The target is large ribosomal subunit protein uL13 from the Parcubacteria group.

Target sequence: MEHTTIEATGKKIGRLASEIAILLMGKNRPDFARNAIPNIKVKVTNASKISVTSKKMDNEVYKNYSGYPGGLKERPMKKVVADKGMKEVLRIAIKGMLPKNKLRDRMMKNLIISE

Starting minibinder sequence: DDDFYDDISVDVEEIFERDGEKWVRLRPSFKNRVRYVEAELEDEEDLEEIIFEVKIFYYLIFEEEVKNQ

Folding the sequences together gives this model.
Amino acid sequence: MEHTTIEATGKKIGRLASEIAILLMGKNRPDFARNAIPNIKVKVTNASKISVTSKKMDNEVYKNYSGYPGGLKERPMKKVVADKGMKEVLRIAIKGMLPKNKLRDRMMKNLIISE
Amino acid sequence: DDDFYDDISVDVEEIFERDGEKWVRLRPSFKNRVRYVEAELEDEEDLEEIIFEVKIFYYLIFEEEVKNQ
């Protein structure tokens, strides 16, 4: 079992997720096979310190409802993200970059994310 | 079910100026669910990363809303 540790501090979500997806698929290895999962664990450290490019967002904008009386109660986006954590954000980003086949969930099991 | 991430889209609605800063209004959507979010755009290179981030953030929001309806 090979172990790879990725330091997340200051890295952008998109690039970080792309790197990790390549490792989980084994595309960086000479023995890469489309239907094979490499014998590797990928550990990500300091996921809470990922650099978020959308630093200043107005998440109180709910102009999508057509003026219904009483208003629509929606949770602020920042609150929902904070409750889920950057660990879950990164996990979703990585999962979205993996091939949509029966091996995807097994590849995700080789991923360990620490905050 | 578990692949609705691909069904979420983020459209650029408008790029505008607020208090001397560039801003982008983005429209994340999933089926008939639509939101609007505005983000500061310090550099034109940041737009693609911001769109990617918004897609993930609103995946979490839309997933929760679907689960709770």

Every structure, gain, loss and unchanged result described here is computed rather than measured.

## Variant 1

Y36K+Y58F+L60M+E64V is made in the starting binder, which is the parent sequence until a variant improves on it. Binder Y36 touches target K63 and N64, Y58 touches target M77, L60 meets target K84 and I92, and E64 forms a salt bridge with target R75.

The result is a large predicted loss. The binder cannot be placed reliably, so its new contacts are unknown. Removing both an aromatic contact and a charge pair may contribute.

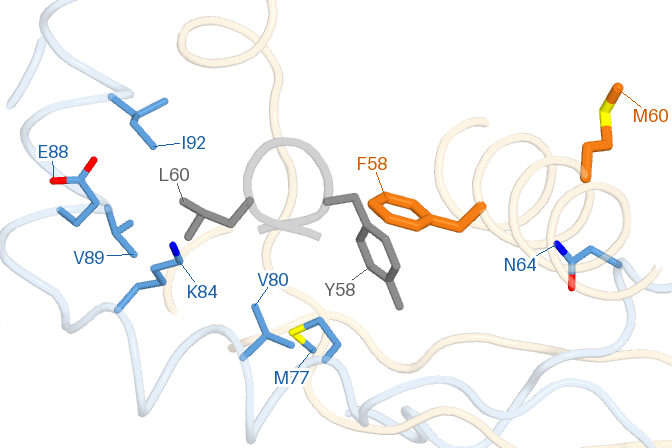
L60M and Y58F, laid onto the parent's pose near target M77, K84 and I92, with old side chains gray, new ones orange and target residues blue. Only one of the repeated predictions is pictured each time, with dashes for its possible hydrogen bonds; the text follows the consensus of the predictions, so the two can differ.

## Variant 2

In E38D+E49D+E53V+L60E, binder E38 starts out paired backbone to backbone with target D58. E49 hydrogen-bonds to the backbone of target I13 and G14, E53 does likewise at target T53 and S54, and L60 rests against target K84 and I92.

The predicted loss is large, leaving no dependable pose. Aspartate may fall short of the backbone that E49 reaches, valine has no hydrogen-bonding side chain, and L60E puts charge beside a nonpolar surface.

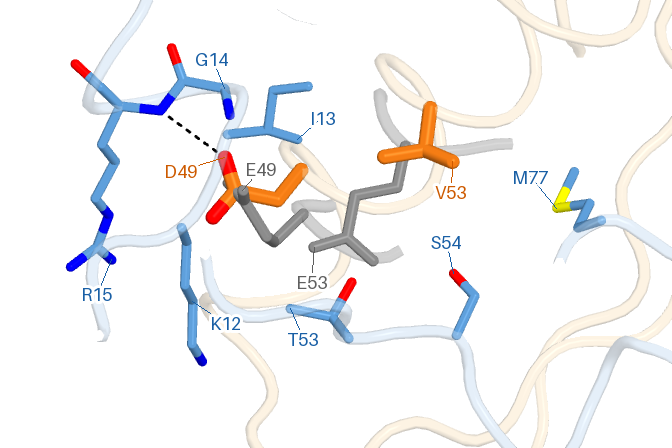
E49D and E53V with target I13, G14, T53 and S54.

## Variant 3

V37T+E38F+Y59E+L60M changes binder V37 and E38, strand residues against target M57 and D58, and Y59 and L60, helix residues against target I92.

A predicted loss follows. T37 adds a hydrogen bond to the target D58 backbone, F38 reaches target Y62, and M60 lies across target V80, E88, V89 and I92. However, binder E59 only grazes target I92, and I56 loses target V89 and I92. Looser helix packing may outweigh the additions.

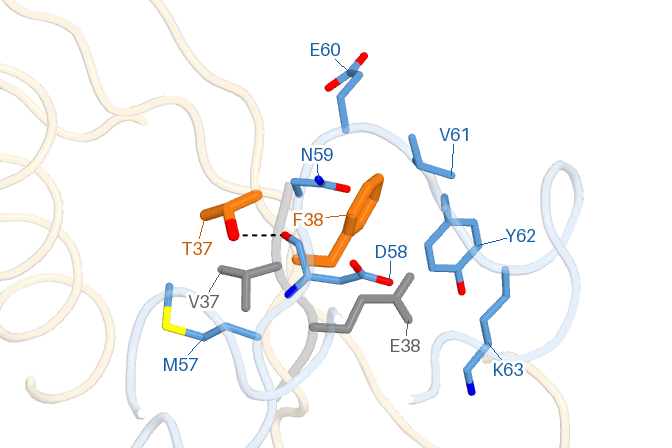
E38F and V37T with target M57, D58 and Y62.

## Variant 4

D46Y+E49R+E53M+I61L replaces binder D46, salt-bridged to target K12, the backbone-binding E49 and E53, and I61, which touches target M77 and V80.

This gives a large predicted loss and no trustworthy placement. The likely cause is removal of the helix's acidic anchors, perhaps worsened by arginine near the positive target K12.

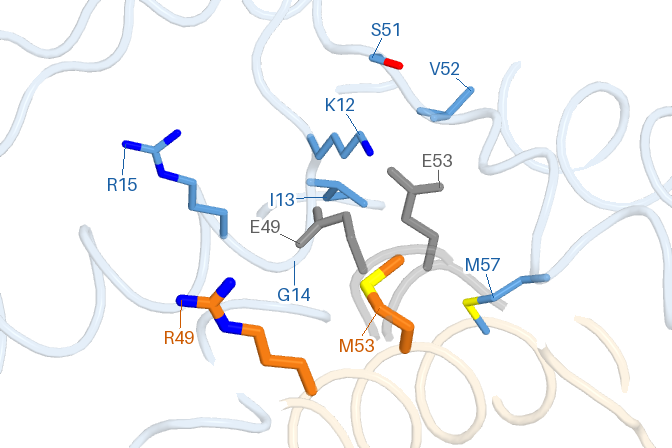
E53M and E49R with target K12, R15 and V52.

## Variant 5

D6S+R25F+R35N+E64K alters binder D6, R35 and E64, salt-bridged to target K100, E74 and R75 respectively, and R25, near the like-charged target K63.

The outcome is a predicted loss. N35 hydrogen-bonds to target N59 and the backbone of E60 and V61, but S6 scarcely reaches target K100, and F25 and K64 make no lasting contact. The new bonds apparently do not compensate for the charge pairs.

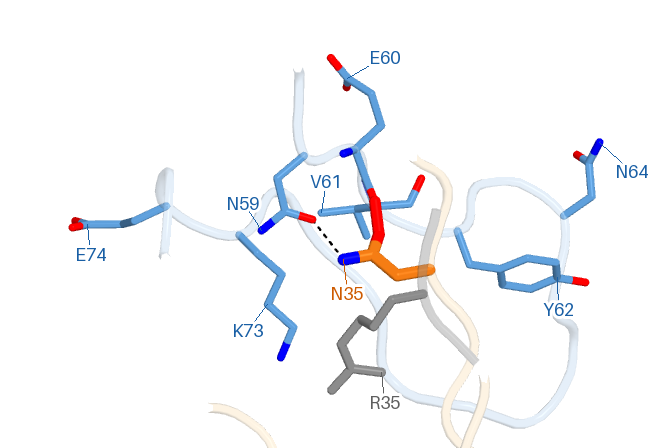
R35N with target N59, E60, V61 and E74.

## Variant 6

Before D2R+Y5K+R35N+A39D, binder D2 brushes target R104, Y5 lies on target I92 and G96, R35 pairs with target E74, and A39 grazes target K56 and M57.

There is a large predicted loss, and the pose is uncertain. Plausibly, R2 repels target R104, while K5 and D39 bring charges, which are costly to strip of water, near nonpolar side chains.

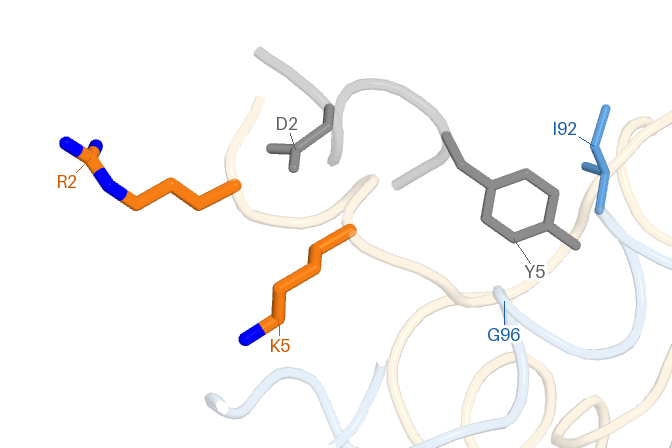
Y5K and D2R, laid onto the parent's pose, with target I92 and G96.

## Variant 7

D6W+R35S+E53V replaces the binder's partners for target K100 and E74, along with the glutamate bonded to target T53 and S54.

Together they produce a predicted loss. The binder shifts, with W6 on target G96, S35 only skimming the surface, and V53 against target M57 and M77. Valine finds nonpolar company, but the missing hydrogen bonds probably help hold the helix in register.

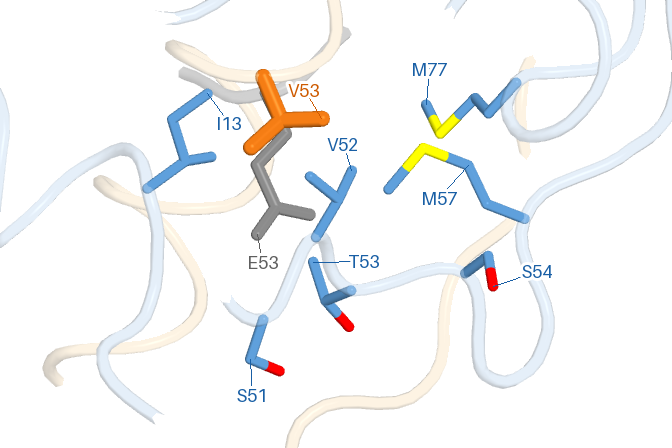
E53V with target T53, S54, M57 and M77.

## Variant 8

D6E+F52W+E53D+E64N changes binder F52, nestled among target I13, G14, A93 and M97. It also alters E53, bonded to target T53 and S54, and the partners of target K100 and R75.

A large predicted loss results, without a reliable pose. Conservative chemistry need not conserve geometry: tryptophan may crowd the pocket, and aspartate is a methylene shorter than glutamate.

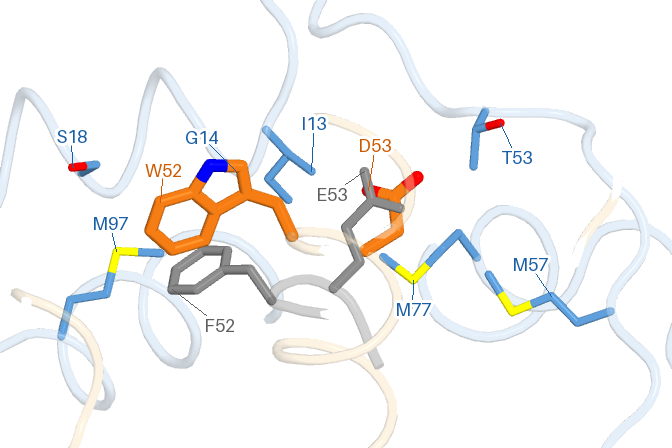
E53D and F52W with target I13, G14, T53 and M97.

## Variant 9

In D2E+D3P+Y5L+I50V, the outgoing D2 grazes target R104, and D3 forms a salt bridge with it. Binder Y5 covers target I92 and G96, and I50 touches target T53 and S54.

The prediction is essentially unchanged, and the parent sequence stays. E2 remains marginal and P3 loses the bridge, but L5 keeps target I92 and V50 keeps the same neighbors. Neither that bridge nor the tyrosine ring seems essential here.

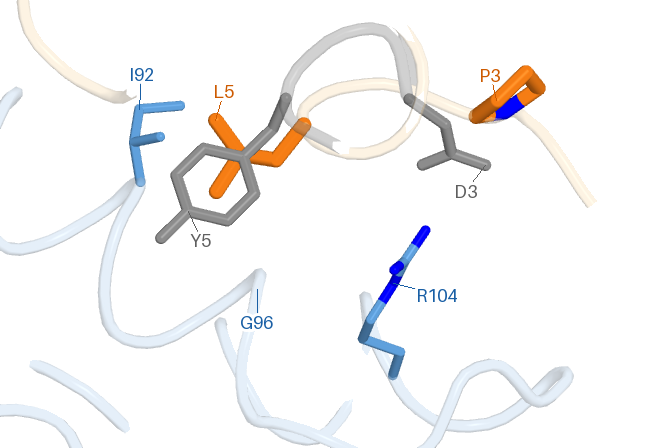
Y5L and D3P with target I92, G96 and R104.

## Variant 10

D6H+E40A+Y58K acts on binder D6, paired with target K100, E40, backbone-bonded to target K56, and Y58, against target M77.

The variant shows a predicted loss. A40 preserves its contacts, and K58 adds a salt bridge to target E74. H6 touches target K100 without the charge pair, however, and binder Y5 and I56 both lose target I92, which may cost more than the new bridge returns.

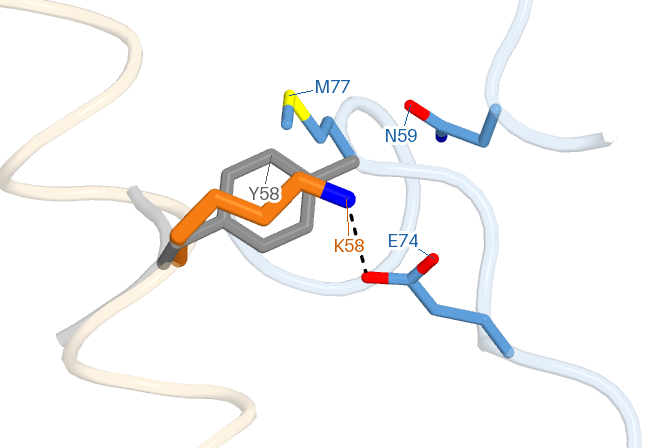
Y58K with target N59, E74 and M77.

## Variant 11

E42I+F52Y+E53N changes binder E42, salt-bridged to target K55, F52, in the pocket by target A93 and M97, and E53, bonded to target T53 and S54.

The predicted loss is large, and no placement is convincing. Tyrosine may bury an unpartnered hydroxyl, while asparagine lacks glutamate's reach and charge. These effects cannot be separated here.

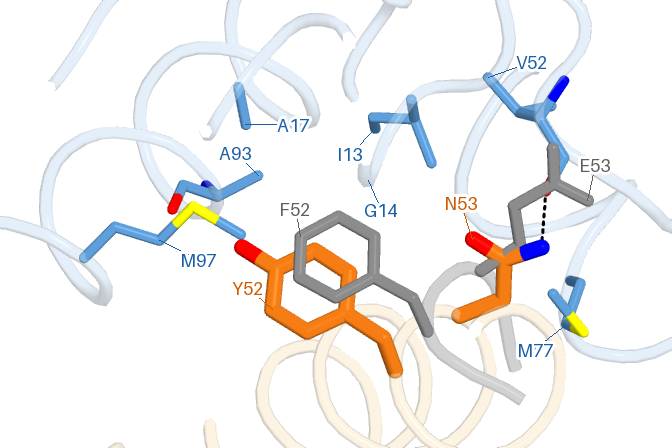
E53N and F52Y with target I13, V52, A93 and M97.

## Variant 12

Y5P+W23F+E40I replaces binder Y5, on target I92 and G96, W23, in light contact with target K56 and D58, and E40, backbone-bonded to target K56.

This brings a predicted gain and becomes the parent sequence. In a shifted pose, P5 sits on target G96 while binder F4 takes over target I92. F23 has no persistent contact, and I40 touches target K56 without the backbone bond. Binder E53 adds a hydrogen bond to target T53 and F57 reaches target V80, though E64 loses its salt bridge. Better seating of the helix may explain the gain, but no single substitution can be credited.

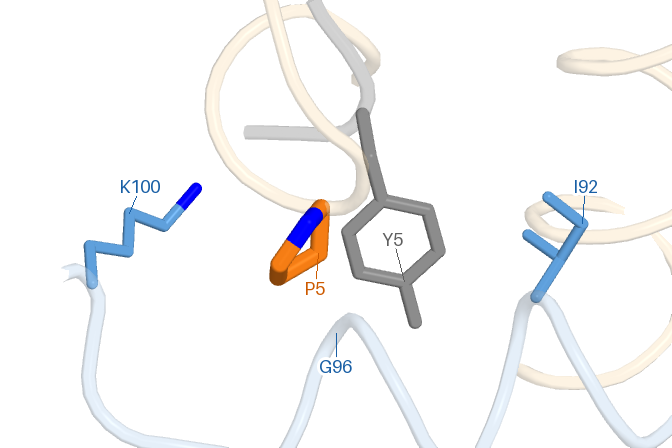
Y5P with target I92, G96 and K100.

## Variant 13

In R33S+A39V+L60K+E65D, binder R33 and E65 have no stable target partners. A39 now rests on target M57, and L60 lies among target V80, K84, V89 and I92.

A large predicted loss leaves the pose unresolved. Lysine probably suits this mostly hydrophobic patch poorly, especially beside target K84, and V39 may crowd target M57.

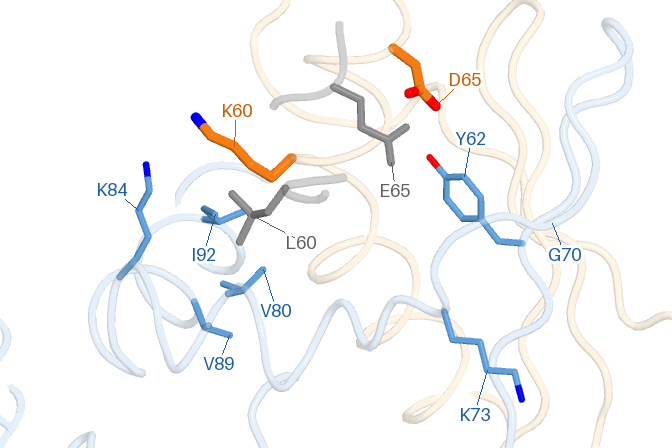
L60K and E65D with target V80, K84, V89 and I92.

## Variant 14

D6E+F23W+L41I lengthens binder D6, salt-bridged to target K100, and changes F23 and L41, which lack consistent target contacts.

The combination yields a predicted loss. E6 touches target K100 without the bridge, W23 meets target K56, and I41 stays uninvolved. The broken charge pair is a possible cause.

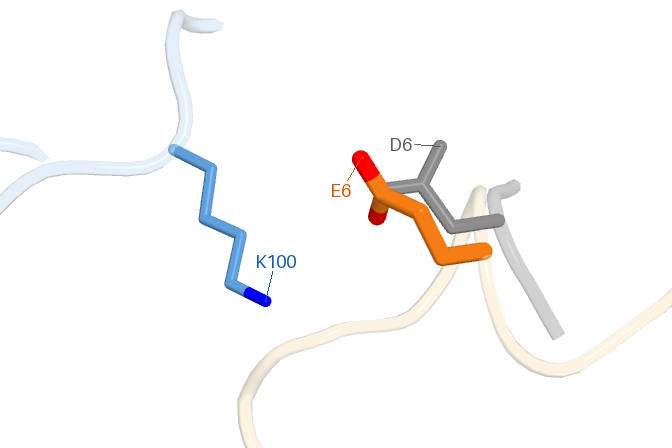
D6E with target K100.

## Variant 15

F4H+V34A+E49L+I56P changes binder F4, on target I92 and G96, and V34, now without a regular partner. It also replaces E49, bonded to the target I13 backbone, and I56, against target V89, I92 and A93.

The predicted loss is large, with no credible pose to inspect. Proline probably disrupts the binder helix, and leucine cannot reproduce glutamate's hydrogen bonding.

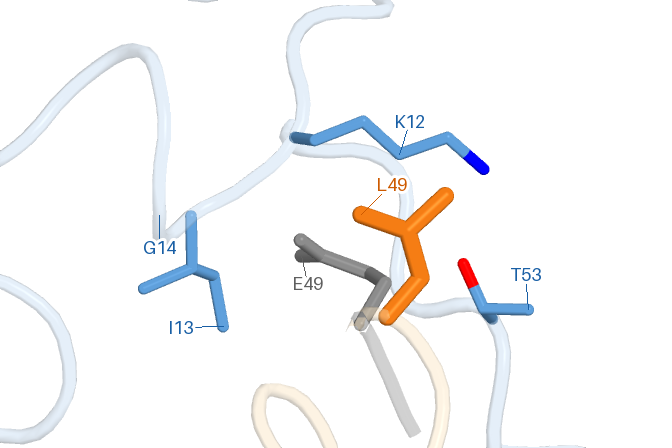
E49L, laid onto the parent's pose, with target K12, I13 and G14.

## Variant 16

F23W+V34E+Y36I+I56L alters the uninvolved binder F23 and V34, plus Y36, which skims the target around Y65, and I56, on target V89, I92 and A93.

A predicted gain makes this the parent sequence. L56 keeps those neighbors and also reaches target I13. W23 meets target E60, I36 meets target K63, and E34 grazes target Y65. Elsewhere, binder D2 pairs with target R104, and E49 bonds to the target R15 backbone. Leucine's shape and preference for helices may improve the fit, although its effect is not isolated.

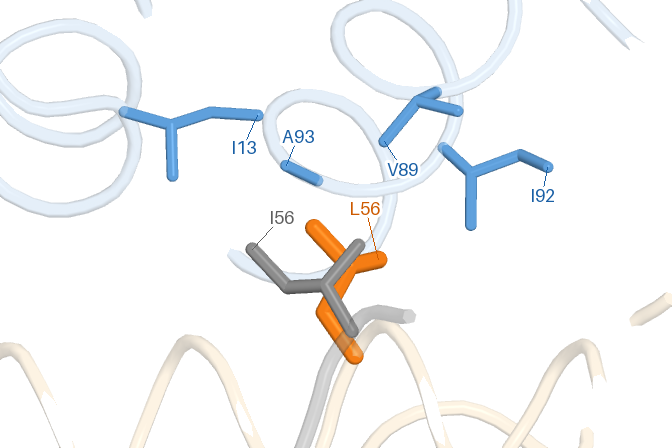
I56L with target I13, V89, I92 and A93.

## Variant 17

D2E+I50V+Y59L changes binder D2, now paired with target R104, I50, on target T53 and M57, and Y59, at the edge of target I92.

The result is a large predicted loss. The pose moves, and none of the new side chains holds a target contact. D2E and I50V are tolerated in variant 9, so Y59L or the different background may be responsible. The contacts do not settle which.

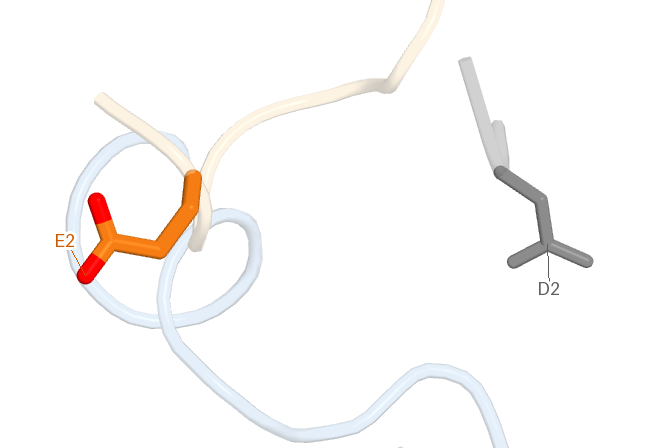
D2E, with the old binder laid onto the new pose and no target residue close enough to draw.

## The resulting design

Variant 16 is the best overall, a large predicted gain over the start with a confidently modelled interface. It carries Y5P+V34E+Y36I+E40I+I56L, with position 23 back to tryptophan.

Final sequence: DDDFPDDISVDVEEIFERDGEKWVRLRPSFKNRERIVEAILEDEEDLEEIIFEVKLFYYLIFEEEVKNQ

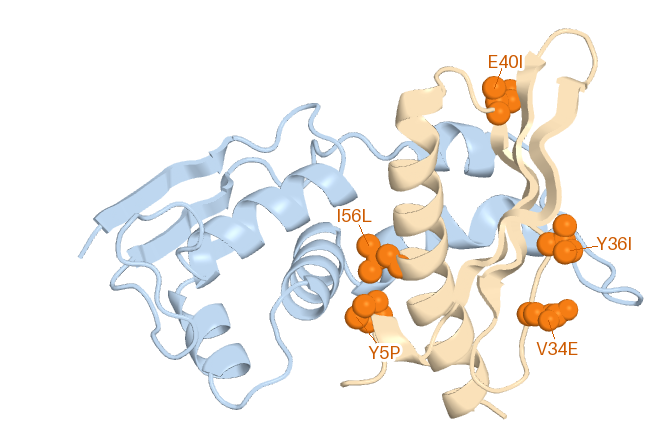
The final complex, with the target pale blue, the binder pale orange and side chains that differ from the start as orange spheres.

## What this target wants

The predictions favor a binder helix with acidic anchors beside a hydrophobic face. Because substitutions always come in groups, preferences at individual positions are inferences.

Binder E49 and E53 are best kept as glutamates, long enough to reach the target backbone at I13 to R15 and at T53 and S54. Binder D46 supports them by pairing with target K12.

On the hydrophobic face, the predictions favor phenylalanine at 52 against target G14, A93 and M97, and leucines at 56 and 60 over target V89 and I92. Binder I50, F57, Y58 and I61 extend this face across target M57, M77 and V80. Around the edge, the favored design places F4 and P5 on target G96, keeps a small A39 against target M57, and retains aspartates at 2 and 6.

The changes to avoid are those that accompany predicted losses: shortening or replacing the anchoring glutamates, enlarging F52, replacing D6, putting charge at 60, or introducing proline into the helix. Extra peripheral contacts are not expected to improve binding when the central packing loosens.